# Designing a minibinder for glutathione S-transferase F13

The target was glutathione S-transferase F13, a protein from seed plants. Its site combined hydrophobic side chains on helices with loops carrying polar and charged groups.

Target sequence: MAMKLYGDEMSACVARVLLCLHEKNTEFELVPVNLFACHHKLPSFLSMNPFGKVPALQDDDLTLFESRAITAYIAEKHRDKGTDLTRHEDPKEAAIVKLWSEVEAHHFNPAISAVIHQLIVVPLQGESPNAAIVEENLENLGKILDVYEERLGKTKYLAGDTYTLADLHHVPYTYYFMKTIHAGLINDRPNVKAWWEDLCSRPAFLKVSPGLTVAPTTN

Starting binder, 88 residues with three helices: MKEELGDEIYEDFKEFLAEFLELVENGASNDELLSFTKVFLEEVAELIKEDLEEEGDSDDPEDLMDDEELEELVQEMVRRMADSVFLS

The two are predicted to dock like this:
């Protein structure tokens, strides 16, 4: 049976998995989860993810949660088709992919998500952004992007000359960030800008990104 | 809350979010974003209020929330949904 992905196309972390599934040409079923009606808090969903968050993945008798664990599973299971997202053939190259994936999770994501939270999520809740939090995290993000700018002057992608999970994991939050008035943080760094434009040109991105900003009618 | 209403509100939220993100991309001020959001919250509150009146016994005042309590409930629901969309 095809893999079942539980979530919604609008969710950033679900989009991370969708990008991976499309890069690997993997058949899947998207099982909608109504986040407003709190379907992610029902006992049936909590049995898949005890933290009550999307995404969750079912593949036969295996249940997974955490989007980055799910992408790693998909990329390994389908290592021989689609884009090679892990460089599985060479342990040293695979280690570099993991290294830059950890940089995304532990450095990039905390900084960029804090800015997105203040500039998008807080106003969605009817509140005003905290300017000090925005300023601090923009400064942190800028330092991280300086590291990326230097790295991307040496290799086309973060982990080398081919696109991997290390790049893919950045996509959903960067997409939202580029809608803010601070897109210049990326656009003013030539190598980071070229990198981002390349990520946006991929067929998987073009299939997934409409869900992040628009809920088209499903037919 | 009836399941069909929850689905309708969720689809309404997606449309609202699409418009909200366009406002952000076009450089809308924080005041403009807050005003836009407030209209949506009030519309959702009204939909929930109408649904509760259909389900509940209209003669039981203990089942009714005042408008401020309902707005707070809707704001919390939107907070949870926004967290699920953008966080984790």
């Amino acid at each position: 049976m095809a893999m079942k992905l539980y979530g919604d196309e609008m969710s950033a972390c679900v989009a991370r998995v969708l990008l991976c599934l499309h890069e690997k040409n993997t058949e899947f079923e998207l099982v909608p989860v109504n986040l407003f009606a709190c379907h992610h808090k029902l006992p049936s969903f909590l049995s898949m993810n005890p933290f009550g968050k999307v995404p969750a993945l079912q593949d036969d008798d295996l249940t997974l949660f955490e989007s980055r664990a799910i992408t790693a599973y998909i990329a390994e299971k389908h290592r021989d088709k689609g884009t090679d997202l892990t460089r599985h053939e060479d342990p040293k190259e695979a280690a570099i992919v993991k290294l830059w994936s950890e940089v995304e999770a532990h450095h990039f994501n905390p900084a960029i998500s804090a800015v997105i939270h203040q500039l998008i999520v807080v106003p969605l809740q009817g509140e005003s952004p905290n300017a000090a939090i925005v300023e601090e995290n923009l400064e942190n993000l800028g330092k991280i992007l300086d590291v990326y700018e230097e790295r991307l002057g040496k290799t086309k992608y973060l982990a080398g000359d081919t696109y991997t999970l290390a790049d893919l994991h950045h996509v959903p939050y960067t997409y939202y960030f580029m809608k803010t008035i601070h897109a210049g943080l990326i656009n003013d760094r030539p190598n980071v800008k070229a990198w981002w434009e390349d990520l946006c040109s991929r067929p998987a991105f073009l299939k997934v990104s409409p869900g992040l900003t628009v809920a088209p009618t499903t037919n | 809350m009836k399941e069909e209403l929850g689905d309708e509100i969720y689809e309404d939220f997606k449309e609202f979010l699409a418009e909200f993100l366009e406002l952000v991309e076009n450089g809308a001020s924080n005041d403009e974003l807050l005003s836009f959001t407030k209209v949506f919250l009030e519309e959702v509150a009204e939909l929930i209020k109408e649904d509760l009146e259909e389900e509940g016994d209209s003669d039981d005042p203990e089942d009714l929330m005042d408008d401020e309590e309902l707005e707070e409930l809707v704001q919390e629901m939107v907070r949870r949904m926004a967290d699920s969309v953008f966080l984790s």

On one side of the site, target M10, L35 and F36 met binder helices 1 and 3. On the other, the target stretch from I120 to P129 touched all three helices. Every structure and effect described here was predicted, and none was measured. Each design made replacements in the working design, the best binder up to that point.

## 1. V24W+L34R

Binder V24, in helix 1, grazed target K179 and T180, while L34, in helix 2, lay against target G126 and E127. The pair was predicted to weaken binding. W24 added contacts with target L119 and I120, and R34 hydrogen-bonded to target S128, but binder F20 lost target I120. The bulky indole may have displaced that neighbour, although neither replacement was tested alone.

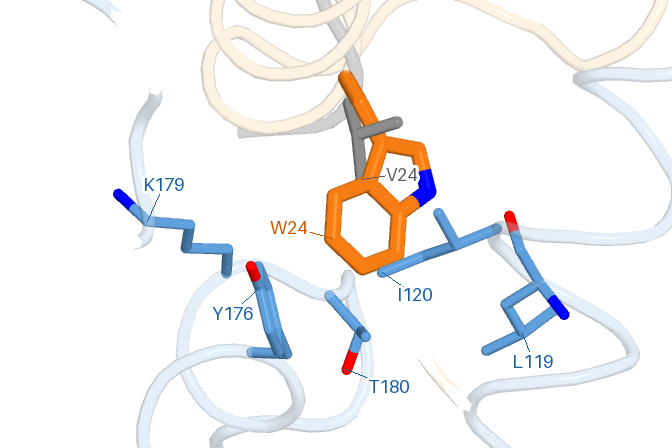
V24W, with the old side chain gray, the new one orange, and target L119, I120, K179 and T180 blue. Each close-up shows one of several predicted models, with close polar atoms joined by dashes; a bond that most other predictions lack is treated as absent in the text.

## 2. R79S

Binder R79, in helix 3, rested on target Q125. Serine came out ahead in the prediction, and R79S entered the working design. S79 still touched Q125, and binder F13 and L34 gained target F36 and P123, respectively, while some other contacts lapsed. Removing a long, charged side chain perhaps let the helices settle differently.

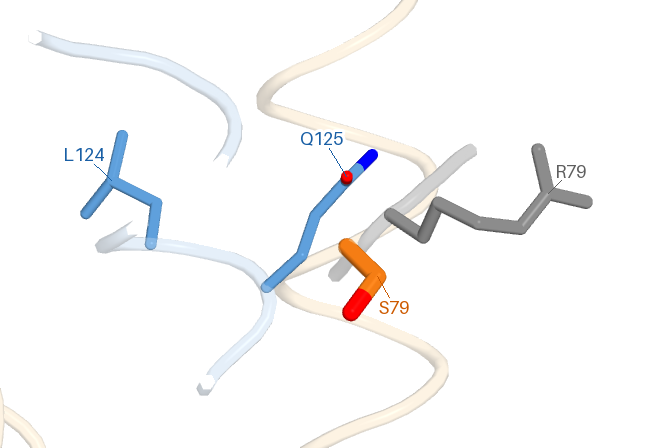
R79S beside target L124 and Q125.

## 3. S88Q

The binder's last residue, S88, only brushed target C13, K53, V54 and Y173. Predicted binding was about the same, so serine stayed. Glutamine reached far enough to pack against C13 and K53, but contacts from a presumably mobile chain end may have been worth little.

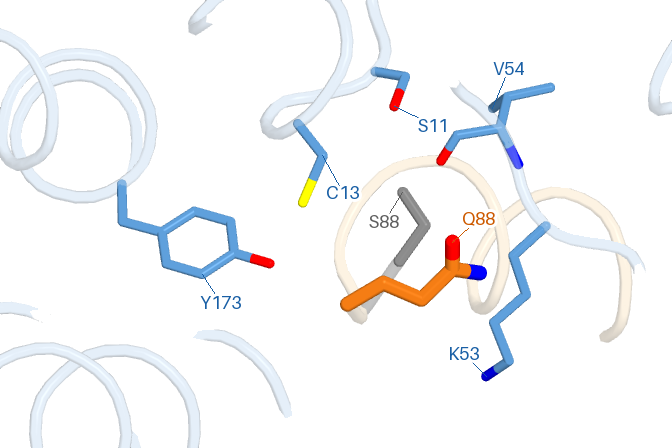
S88Q near target C13, K53, V54 and Y173.

## 4. S84L

In binder helix 3, S84 touched target L35 and hydrogen-bonded to target H40. The predicted effect was neutral, and leucine was not kept. L84 gave up both contacts, while its backbone formed a hydrogen bond to target S11, possibly an even exchange.

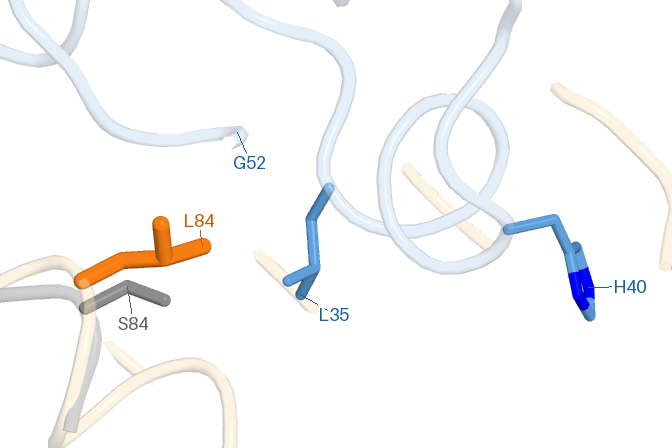
S84L with target L35, H40 and G52.

## 5. E25I+V85F

Binder E25, in helix 1, formed a salt bridge with target K179, and V85, in helix 3, leaned on target M10. This design came out behind in the prediction. Isoleucine could not make the salt bridge, whereas F85 added target D8, S11 and L35. Both positions retained their backbone hydrogen bonds. The lost charge or crowding by the ring could have been responsible.

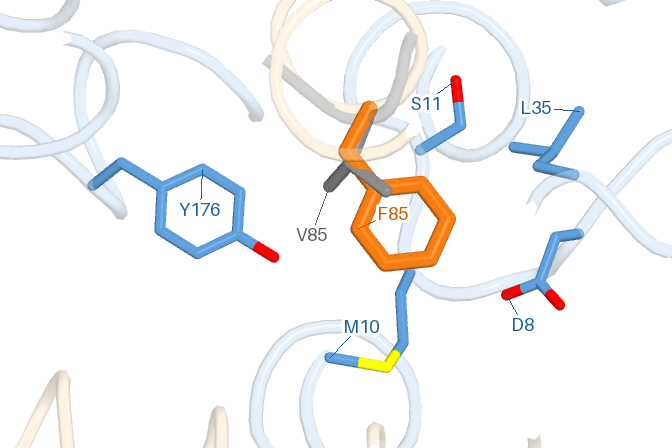
V85F among target D8, M10, S11 and L35.

## 6. F86L

At the end of binder helix 3, F86 nestled among target I116, I120, V121 and Y176, its backbone hydrogen-bonded to target Y173. Leucine was predicted to diminish binding greatly. L86 lost both I116 and the hydrogen bond. Although still hydrophobic, it was probably too small to fill this pocket and hold the backbone in place.

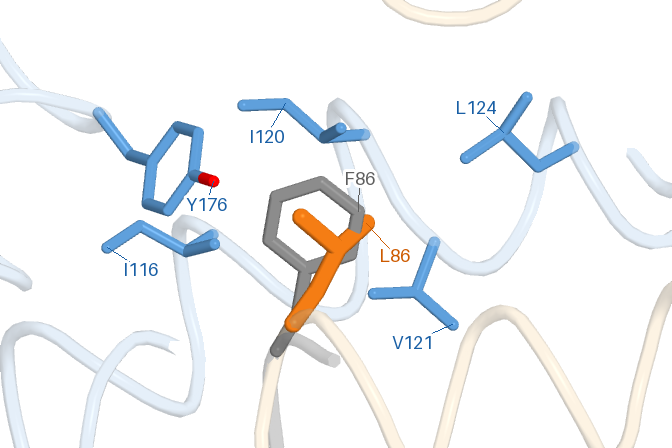
F86L among target I116, I120, V121 and Y176.

## 7. L34N

Binder L34 now contacted target P123 and G126. Asparagine made little difference to the prediction and was set aside. N34 retained only G126, suggesting that a hydrophobic side chain contributed little at this position.

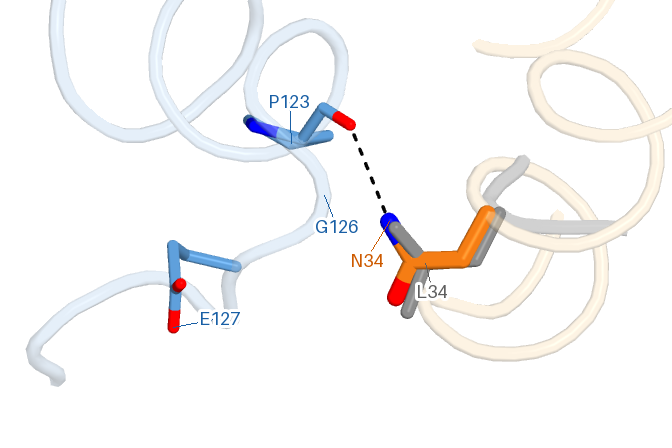
L34N beside target P123, G126 and E127.

## 8. Y10R+L87I

In binder helix 1, Y10 hydrogen-bonded to target D8 and touched M10, N34 and F36. L87, in the binder's tail, met target H117. The pair came out level in the prediction and was not adopted. R10 formed a salt bridge with D8 but lost N34, and I87 added a backbone hydrogen bond to target Y173. Binder E25 lost its salt bridge, so gains and losses may have cancelled.

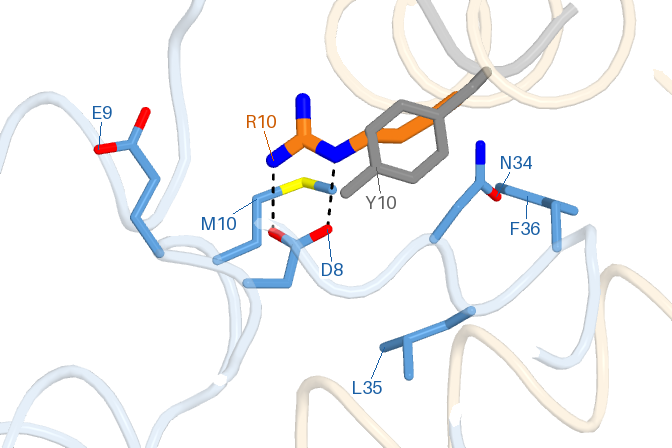
Y10R facing target D8, M10, N34 and F36.

## 9. G6A

Binder G6, early in helix 1, made only faint contact with target N34. By the model, alanine was about equally likely to bind, and glycine remained. The A6 backbone and binder D7 both gained hydrogen bonds to N34. Such bonds compete with water, which may explain their lack of benefit.

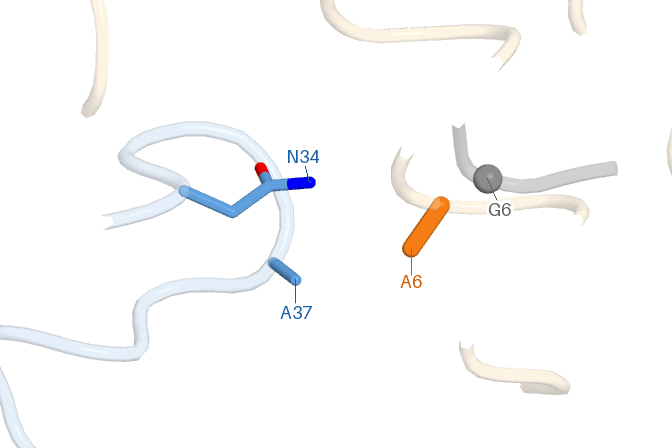
G6A next to target N34 and A37.

## 10. F20A+E25Q

In binder helix 1, F20 spanned target I120, P123 and L124, and E25 paired with target K179. The predicted effect was strongly negative. A20 scarcely reached L124, and Q25 touched K179 without a salt bridge. Losing the ring seemed the likelier cause, since the same salt bridge had vanished in design 8 at no net cost, but this pair could not separate the effects.

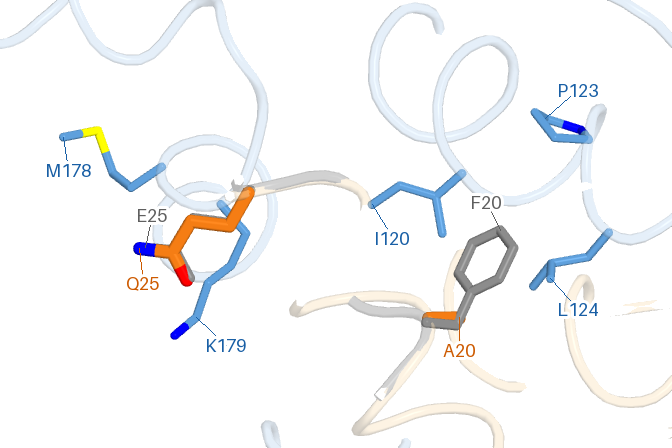
F20A+E25Q with target I120, P123, L124 and K179.

## 11. F13L

Binder F13, in helix 1, lay against target F36. Predicted binding hardly moved, and the working design kept phenylalanine. L13 preserved the F36 contact, suggesting that an aliphatic side chain could serve here as well as a ring.

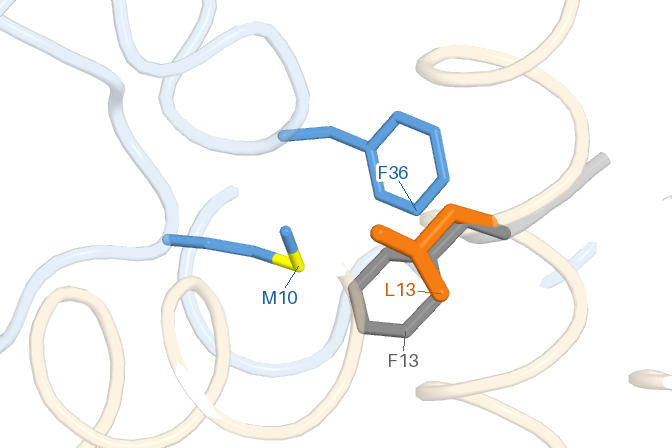
F13L beside target M10 and F36.

## 12. L21Y+M81F

Binder L21, in helix 1, touched target I120 and Y176, while M81, in helix 3, covered target M10, L35 and F36. The design was neither ahead nor behind in the prediction and was not carried forward. Both rings preserved these contacts, and Y21 added target T213, but binder V85 lost target M10. The extra bulk was apparently accommodated without improving the fit.

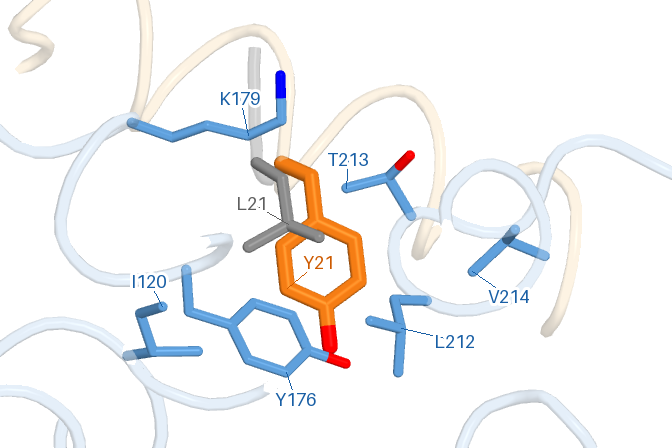
L21Y near target I120, Y176 and T213.

## 13. F20I

Binder F20, whose ring covered target I120, P123 and L124, was now replaced alone. The design was far less likely to bind, by the model. Isoleucine held only L124. Together with design 10, this suggested that the patch needed the reach and broad face of a ring, which a shorter, branched side chain could not supply.

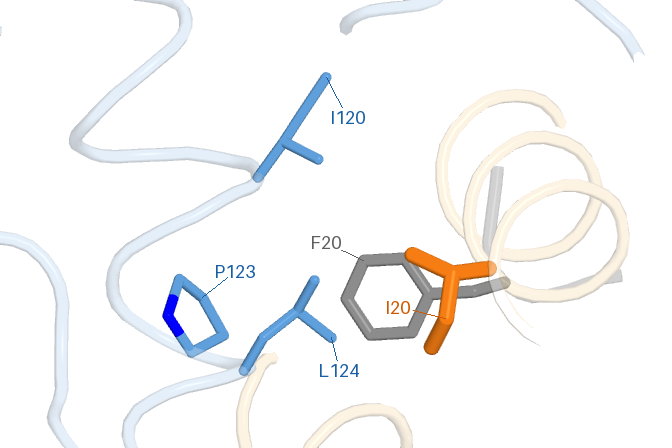
F20I facing target I120, P123 and L124.

## 14. A82S

In binder helix 3, A82 sat against target L124. Serine was predicted to weaken binding. S82 still touched L124, so the contacts offered no clear explanation. Plausibly, its hydroxyl had to shed water beside a nonpolar side chain without gaining a hydrogen bond.

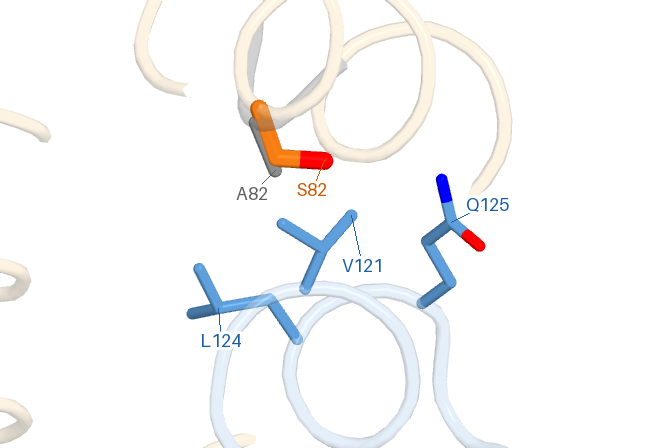
A82S near target V121, L124 and Q125.

## 15. Y10L+T37V

Binder Y10 hydrogen-bonded to target D8 and contacted M10, N34 and F36, while T37, in binder helix 2, just skimmed target L124. The pair was predicted to boost binding and joined the working design. L10 retained only F36, and V37 packed against L124. Exchanging threonine's hydroxyl for a methyl probably suited that nonpolar neighbour, although either replacement could have supplied the gain.

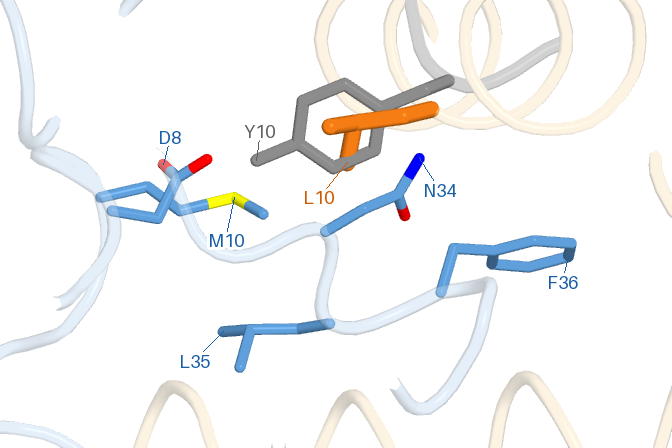
Y10L with target D8, M10, N34 and F36.

## What the target favored

The best design carried Y10L+T37V+R79S and came out far ahead of the start in the prediction, with a confidently modelled interface.

Final sequence: MKEELGDEILEDFKEFLAEFLELVENGASNDELLSFVKVFLEEVAELIKEDLEEEGDSDDPEDLMDDEELEELVQEMVSRMADSVFLS

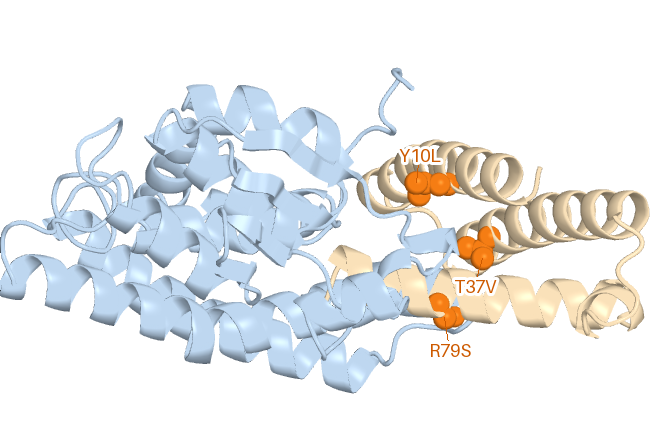
The final complex, with the target pale blue, the binder pale orange and the side chains of Y10L+T37V+R79S as orange spheres.

The predictions favored two aromatic anchors on the binder: F20 across target I120, P123 and L124, and F86 among target I116, I120, V121 and Y176. Around target L124 they favored compact nonpolar residues, binder A82 and probably V37. Beside target Q125, serine was preferred to arginine at binder position 79.

Binder positions 6, 13, 34, 84 and 88 each tolerated a single replacement, and position 10 did not appear to need its hydrogen bond. Extra contacts alone promised no gain. The predictions argued most strongly against shrinking either anchor, also against a hydroxyl at binder position 82, and more tentatively against large rings at 24 and 85, which were tried only alongside other replacements.